The target is a putative redox protein from Alphaproteobacteria, annotated as a regulator of disulfide bond formation. Its site is a largely helical surface with adjoining loops, and the binder is an antibody Fv.

Target sequence: MSDGDTLDLRGLKCPLPVLRLRKHLRDLASGAKIRIETTDPLAVIDIPHFCQEAGHPLISNEAVDGGHAFVIEKA

Starting binder: VH: QVQLVQSGAEVKKPGSSVKVSCKASGGTFSNFRYHWVRQAPGQGLEWMGEIVTLDGSTDYNQRFKGRVTITADESTSTAYMELSSLRSEDTAVYYCARLYTYEGRSDSGIWGQGTLVTVSS VL: DIVMTQTPLSLSVTPGQPASISCRSSQSVEDEDGWILLHWYLQKPGQSPQLLIYELSNRFSGVPDRFSGSGSGTDFTLKISRVEAEDVGVYYCMQRLYEPYTFGQGTKLEIK

This is the structural model for those sequences.
Amino acid sequence: MSDGDTLDLRGLKCPLPVLRLRKHLRDLASGAKIRIETTDPLAVIDIPHFCQEAGHPLISNEAVDGGHAFVIEKA
Amino acid sequence: QVQLVQSGAEVKKPGSSVKVSCKASGGTFSNFRYHWVRQAPGQGLEWMGEIVTLDGSTDYNQRFKGRVTITADESTSTAYMELSSLRSEDTAVYYCARLYTYEGRSDSGIWGQGTLVTVSS
Amino acid sequence: DIVMTQTPLSLSVTPGQPASISCRSSQSVEDEDGWILLHWYLQKPGQSPQLLIYELSNRFSGVPDRFSGSGSGTDFTLKISRVEAEDVGVYYCMQRLYEPYTFGQGTKLEIK
Repeated sequence: MSDGDTLDLRGLKCPLPVLRLRKHLRDLASGAKIRIETTDPLAVIDIPHFCQEAGHPLISNEAVDGGHAFVIEKA
Repeated sequence: QVQLVQSGAEVKKPGSSVKVSCKASGGTFSNFRYHWVRQAPGQGLEWMGEIVTLDGSTDYNQRFKGRVTITADESTSTAYMELSSLRSEDTAVYYCARLYTYEGRSDSGIWGQGTLVTVSS
Repeated sequence: DIVMTQTPLSLSVTPGQPASISCRSSQSVEDEDGWILLHWYLQKPGQSPQLLIYELSNRFSGVPDRFSGSGSGTDFTLKISRVEAEDVGVYYCMQRLYEPYTFGQGTKLEIK
């Protein structure tokens, strides 16, 4: 399973990337990391905002072809 | 408190174009998706398209088939909608809006006052 | 396009009585994770539309708790437990899962 810690959110627009990230974070142990891939231009606003509000560290935000990839740590 | 202030009413002839403006006043313009929605007299609401101010990307309702162009100008905090090849059926109130995007974005869910565009010969 | 069909198109209600507005979508507006992107708007006379309910059942900021949204599949309902004079206007459901985003045709609520 090469994508167990990666969540593909490409093609989704707000609020769906945040909603899906929140759901998948519930099932992770504290300290676990998840990588998400987005194409919505507003994800660079909404994902960091969600992470700050929910208390999950945002480890990275990287521009990739067609969007952004984020790595989030479950608090 | 941010407000979306739209340009005034216009009367247009068939075949011409109209460009409606939507200025974010008293708050931040950037980092939002701006939508255009129209309402013909006595009718319901019709989504026309959207723009993301961060990168200028747009999506349009195919119903308008290239007649609608949505733009944004960061330096004046203003979004624009231009509708070309006007017909009498385009007579409507045109709204700009920051539709709800994410819970906690208290400055979303805001609509402009509307702009009446009348197309008559 | 997803067609949103509202019933009734017009509703006359005695103050203090409940009201119920139905919205049916021509296909599912539920995403793969179960999120339902179905919203309700109120357009008061002479005003722009205002958001009441987002994502099926969540009240927008400042919306009184007498408003509630529910539903599943393609059938959705807005309820007002006790109608007040300020509730007069036209109510629209809206789906925001698939472009073009589409609205119901509206339900006019009046006080009798």

Numbering is sequential along each chain. Binder residues are marked heavy or light, and all others belong to the target. One side of the site holds Lys13, the hydrophobic Pro15, Leu16 and Leu19, and the basic Arg20 and Lys23. The other holds Asp40, Pro41, Leu42, Asp46 and His49. Every structure and outcome here is computed, with no experimental measurement behind it.

Q: Could you tell me whether mutating heavy serine 57 to tyrosine and light aspartate 31 to glutamate improves the starting design's affinity?

A: No, predicted affinity drops sharply. In CDR-H2, the serine only grazes Pro41, whereas the tyrosine lies against Lys13. In CDR-L1, the glutamate keeps the aspartate's contact with Leu16 and salt bridge to Arg20. These contacts do not explain so large a loss, and the starting design remains the running best.

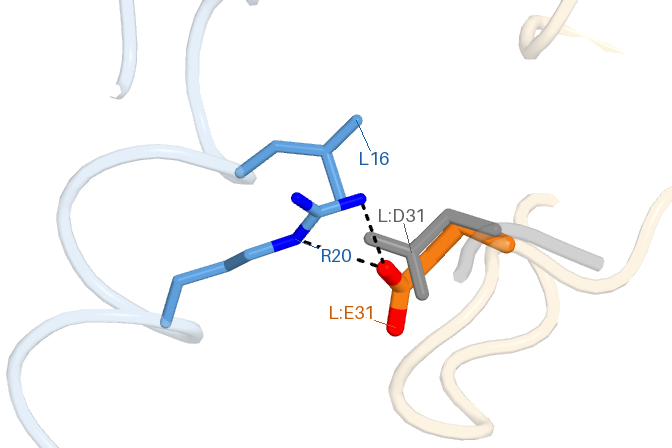
Light aspartate 31 to glutamate beside Leu16 and Arg20, with the old side chain gray, the new one orange and target residues blue. Each close-up shows one of several predicted models, with close polar atoms joined by dashes; the text follows the consensus of the predictions, so the two can differ.

Q: Does heavy serine 57 to asparagine leave binding better or worse than the running best?

A: Worse, by prediction. Both small polar side chains only brush Pro41, so the contacts offer no clear reason.

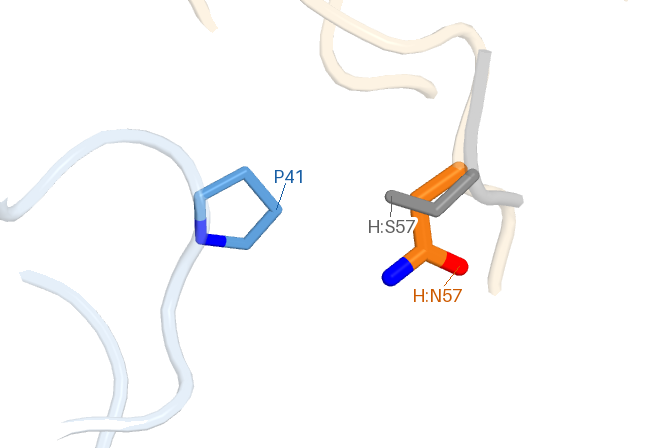
Heavy serine 57 to asparagine, near Pro41.

Q: Is binding increased, decreased or unchanged by heavy glutamate 103 to aspartate with light tryptophan 35 to serine?

A: Decreased, in the model. The CDR-H3 glutamate has no lasting contact, while the aspartate sits near the like-charged Glu53. In CDR-L1, the serine hardly reaches Leu19, where the tryptophan rests. Repulsion or lost hydrophobic packing may outweigh the contacts gained elsewhere with Cys14, Pro15 and Leu16.

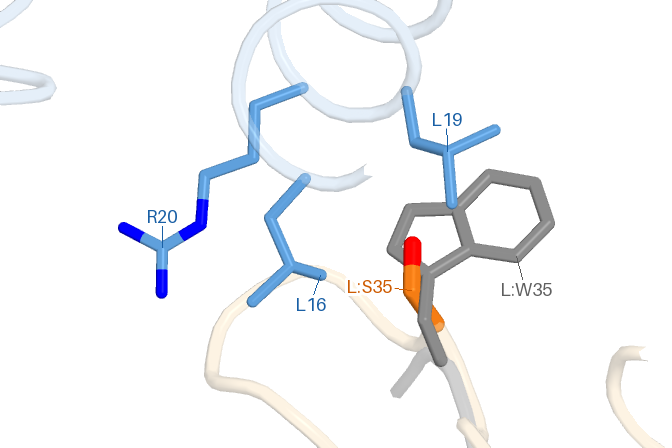
Light tryptophan 35 to serine, with Leu16, Leu19 and Arg20.

Q: Suppose we mutate heavy aspartate 59 to tyrosine. What happens to binding?

A: It is predicted to weaken. This CDR-H2 aspartate forms a salt bridge with Lys13, and the tyrosine merely leans on that lysine. A neutral ring seems a poor substitute for a complementary charge.

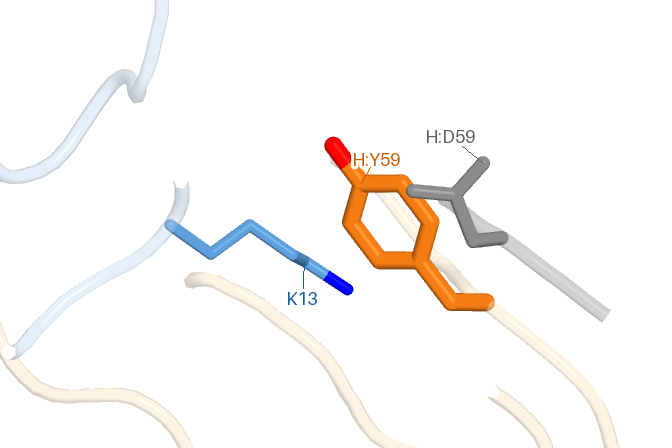
Heavy aspartate 59 to tyrosine, beside Lys13.

Q: Does affinity improve with heavy arginine 33 to tyrosine and light tryptophan 35 to asparagine?

A: No, computed affinity drops. In CDR-H1, the arginine's salt bridge to Asp40 becomes a hydrogen bond, and the tyrosine touches Cys14 instead of Lys13. The asparagine still meets Leu19 but offers it a small polar surface. Light Asp31 also leaves Leu16, while hydrogen bonds to Cys14 and His24 appear elsewhere. Either mutation could be responsible.

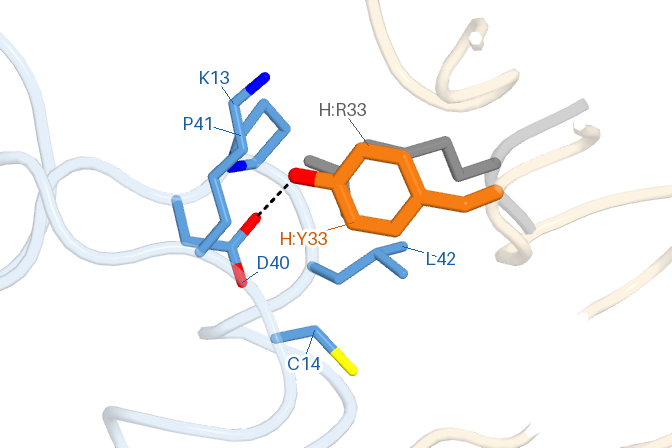
Heavy arginine 33 to tyrosine, with Lys13, Cys14, Asp40 and Leu42.

Q: Tell me whether heavy aspartate 59 to phenylalanine with light glutamate 32 to serine makes binding better or worse.

A: Worse, as modelled. The phenylalanine contacts Lys13 without pairing with its charge. In CDR-L1, the glutamate's packing and salt bridge with Arg20 give way to a hydrogen bond. The heavy mutation echoes the earlier tyrosine at that position, though this step cannot apportion the loss.

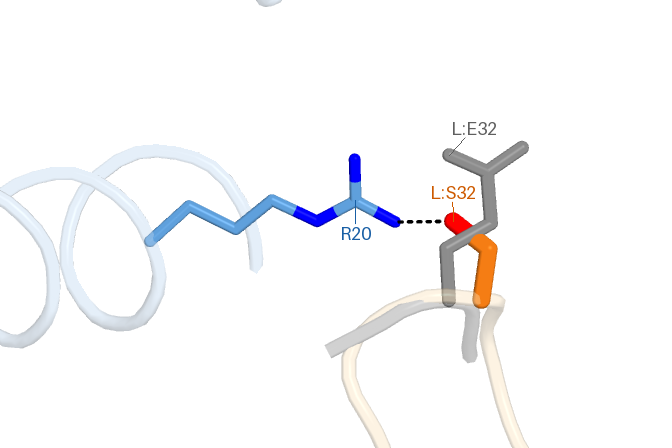
Light glutamate 32 to serine, beside Arg20.

Q: How would you classify the effect on binding of heavy glutamate 50 to aspartate?

A: About unchanged, by prediction. Both acids reach from CDR-H2 to form a salt bridge with Lys13, and light Asp33 gains a hydrogen bond to His24. A shorter side chain appears tolerable when the charge is kept. The mutation is not carried forward.

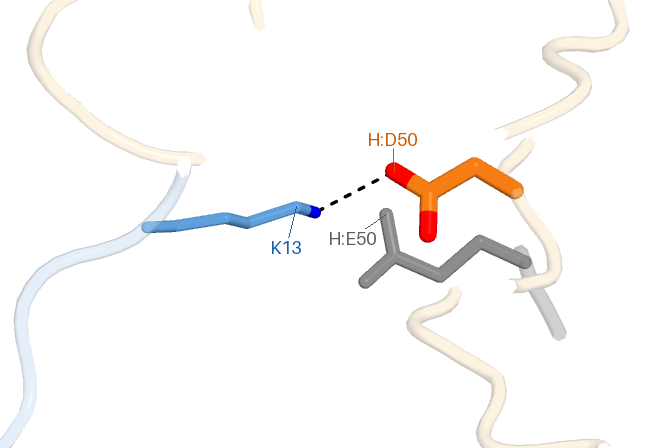
Heavy glutamate 50 to aspartate, next to Lys13.

Q: What happens if we introduce light leucine 37 to threonine and light leucine 97 to tryptophan?

A: Binding is expected to weaken. The CDR-L1 threonine keeps the leucine's contact with Leu16. In CDR-L3, the tryptophan presses against Leu12 and Leu16, where its predecessor only skims Leu16. Light Asp33 gains a hydrogen bond to His24, but light Asp31 loses touch with Leu16. The ring may crowd this patch, or threonine may be too polar for it.

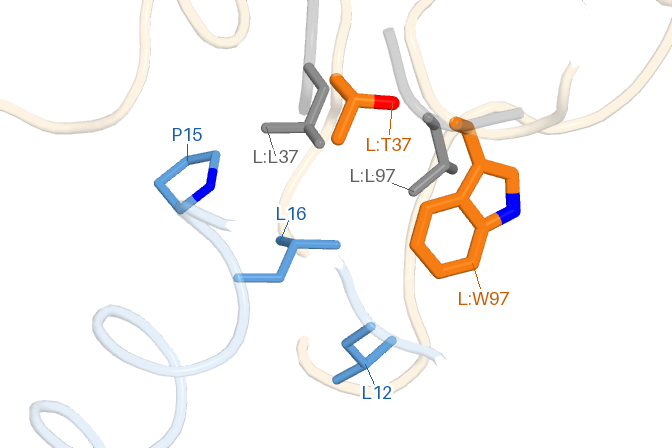
Light leucine 37 to threonine and light leucine 97 to tryptophan, with Leu12, Pro15 and Leu16.

Q: Could you say whether heavy arginine 33 to tyrosine with heavy glutamate 103 to alanine improves affinity?

A: No, predicted affinity falls. Neither side chain at heavy 103 holds a steady contact. The tyrosine preserves packing against Lys13 and Leu42 but again reduces the Asp40 salt bridge to a hydrogen bond, which is the likelier cause.

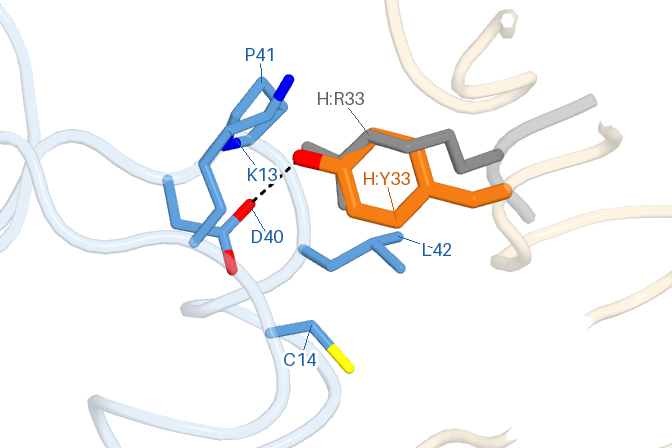
Heavy arginine 33 to tyrosine, among Lys13, Asp40 and Leu42.

Q: Is binding better or worse after light aspartate 31 to tyrosine and light glutamate 55 to valine?

A: Worse, in the prediction. The tyrosine spreads over Leu12, Leu16 and Arg20 and hydrogen-bonds to the arginine, but the salt bridges from light Asp31 and light Asp33 to Arg20 disappear. In CDR-L2, the glutamate grazes Pro15 and Leu19, and the valine only Leu19. Extra packing, including light Trp35 on Lys23, may not repay the lost charge pairing.

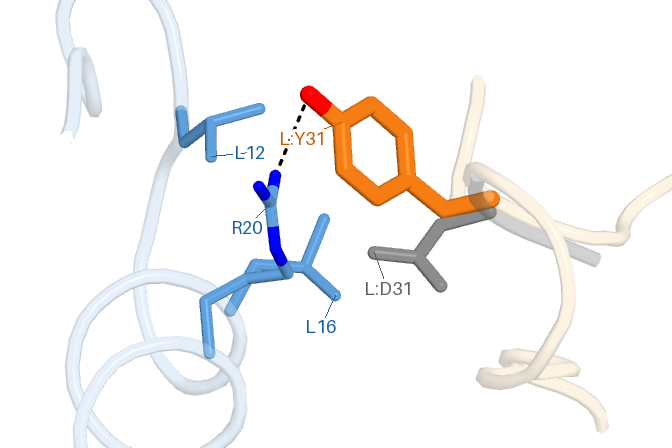
Light aspartate 31 to tyrosine, with Leu12, Leu16 and Arg20.

Q: Does heavy arginine 33 to tyrosine with heavy aspartate 55 to arginine leave binding increased, decreased or unchanged?

A: Decreased, as computed. The tyrosine keeps Leu42, loses Lys13 and offers Asp40 only a hydrogen bond. In CDR-H2, the aspartate rests on Pro41, while the new arginine finds no stable partner. Both losses may contribute.

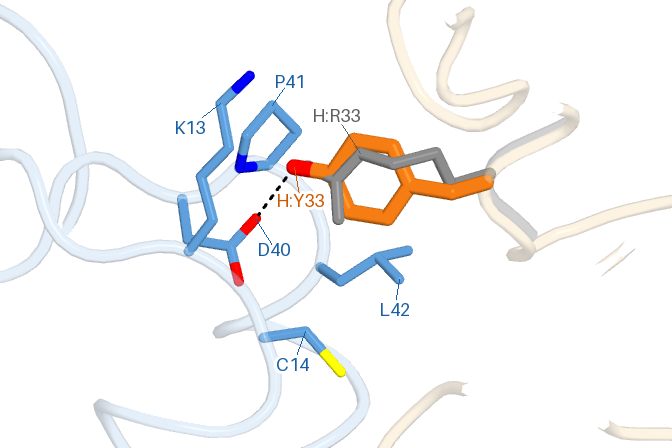
Heavy arginine 33 to tyrosine, near Lys13, Asp40, Pro41 and Leu42.

Q: Suppose the only mutation is light leucine 97 to valine. How does binding respond?

A: It weakens in the model. The leucine just reaches Leu16, and the shorter valine has no steady contact. Even that marginal hydrophobic cover may matter, or the leucine may help shape CDR-L3.

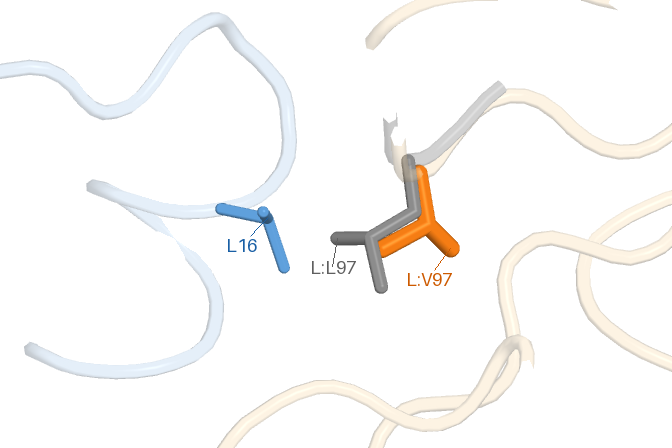
Light leucine 97 to valine, near Leu16.

Q: Does heavy tyrosine 102 to asparagine improve affinity?

A: No, predicted affinity is about steady. The CDR-H3 tyrosine lies against Val18 and Asp46. The asparagine gives up Val18 but stays on Asp46 and hydrogen-bonds to it. Heavy Glu103 gains a salt bridge to Arg22, and light Arg96 a hydrogen bond to the Cys14 backbone. Polar gains may offset the lost ring, and the starting design is still the running best.

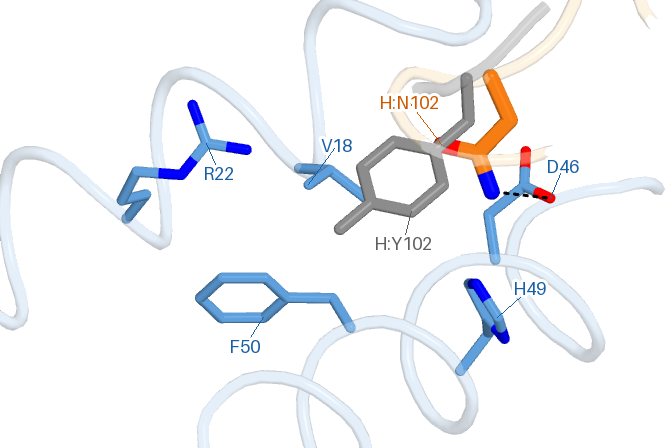
Heavy tyrosine 102 to asparagine, with Val18, Arg22, Asp46 and His49.

Q: Tell me whether light glutamate 32 to aspartate with light leucine 37 to methionine binds better or worse than the running best.

A: Better, by prediction. The flexible methionine covers Pro15 as well as the Leu16 that leucine reaches, and light Glu55 settles against Leu19. The shorter aspartate hardly touches Arg20, losing the glutamate's salt bridge, and light Asp33 loses its bridge there too. Improved hydrophobic packing plausibly outweighs these losses, although neither mutation is tested alone. Both are carried forward.

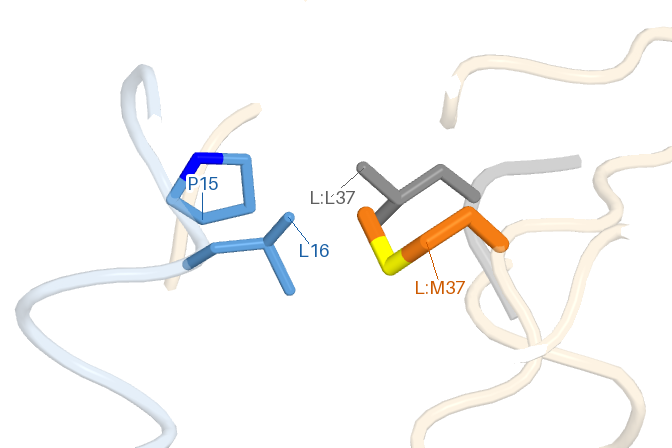
Light leucine 37 to methionine, beside Pro15 and Leu16.

Q: How would you classify binding after heavy arginine 33 to lysine and light glutamate 55 to tyrosine?

A: Greatly decreased, as predicted. In the running best, the arginine pairs with Asp40 and contacts Lys13 and Leu42, while the glutamate rests on Leu19. The variant cannot be placed reliably on the target, so its contacts are unknown and neither mutation can be singled out. Both are dropped.

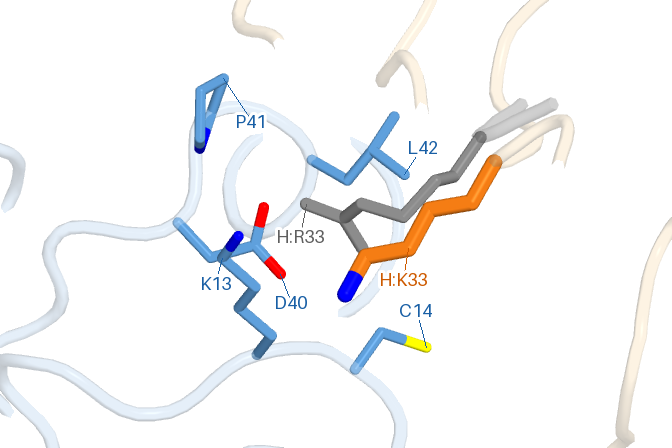
Heavy arginine 33 to lysine, overlaid on the earlier design's pose, with Lys13, Asp40 and Leu42.

Q: What happens to binding if we mutate light tryptophan 35 to phenylalanine?

A: It is predicted to improve. The tryptophan rests on Leu19 alone, whereas the phenylalanine nestles among Leu16, Leu19, Arg20 and Lys23. Heavy Arg105 also gains contact with His49. The smaller nonpolar ring seems to fit this helix more closely, while keeping hydrophobic surface that serine and asparagine lack. It joins the running best.

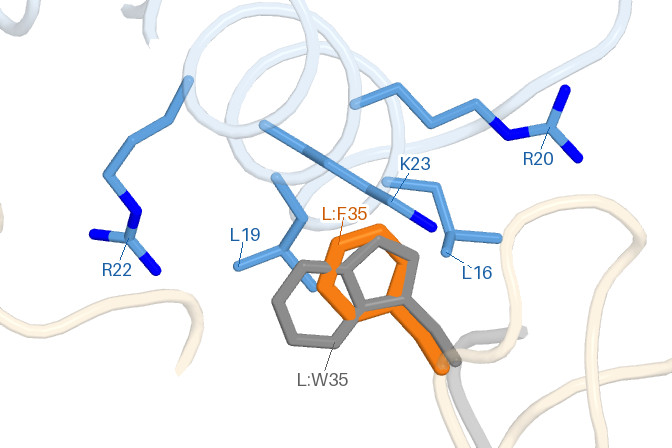
Light tryptophan 35 to phenylalanine, with Leu16, Leu19, Arg20 and Lys23.

Q: Could you tell me whether light aspartate 31 to glutamine improves affinity?

A: No, modelled affinity drops. The neutral glutamine keeps Leu16 and adds Leu12, but forfeits the salt bridge to Arg20, a likely cause of the decline. Light Asp33 also loses its packing against Arg20, and heavy Arg105 against His49. The aspartate stays.

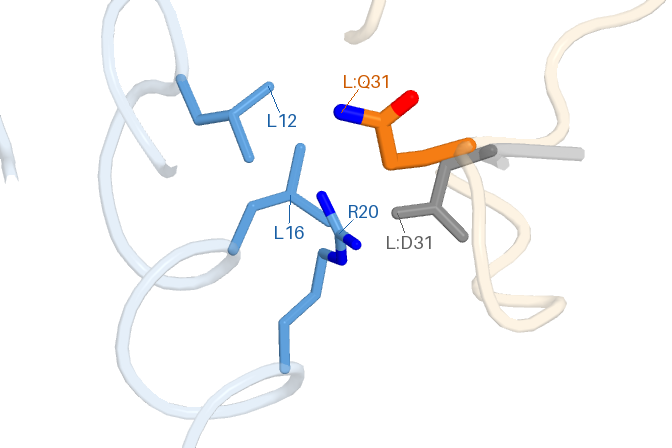
Light aspartate 31 to glutamine, with Leu12, Leu16 and Arg20.

The overall best design carries light glutamate 32 to aspartate, light tryptophan 35 to phenylalanine and light leucine 37 to methionine. It is predicted to bind far better than the start, and its interface is modelled with confidence.

Final binder: VH: QVQLVQSGAEVKKPGSSVKVSCKASGGTFSNFRYHWVRQAPGQGLEWMGEIVTLDGSTDYNQRFKGRVTITADESTSTAYMELSSLRSEDTAVYYCARLYTYEGRSDSGIWGQGTLVTVSS VL: DIVMTQTPLSLSVTPGQPASISCRSSQSVEDDDGFIMLHWYLQKPGQSPQLLIYELSNRFSGVPDRFSGSGSGTDFTLKISRVEAEDVGVYYCMQRLYEPYTFGQGTKLEIK

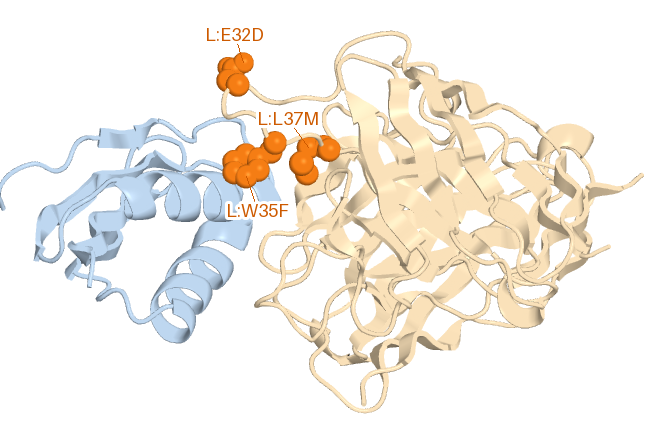
The final complex, with the target pale blue, the binder pale orange and side chains that differ from the start as orange spheres.

The predictions favor well-fitted hydrophobic side chains over Pro15, Leu16 and Leu19: phenylalanine at light 35, methionine at light 37 (tested together with aspartate at light 32) and the original leucine at light 97. Around that patch they favor complementary charges. Acids at heavy 50, heavy 59 and light 99 surround Lys13, aspartates at light 31 and light 33 meet Arg20, and arginines at heavy 33 and heavy 105 pair with Asp40 and Asp46 respectively. Of these, light 33, light 99 and heavy 105 are never varied, and heavy 33 only alongside other mutations. There is some latitude at heavy 50, which accepts either acid, and at heavy 102, which accepts tyrosine or asparagine.

The predictions argue against trading the salt bridges at heavy 33, heavy 59 or light 31 for neutral contacts, placing small polar residues at light 35, or enlarging heavy Ser57. A side chain that touches more of this target is not necessarily favored, especially when it gives up a matching charge.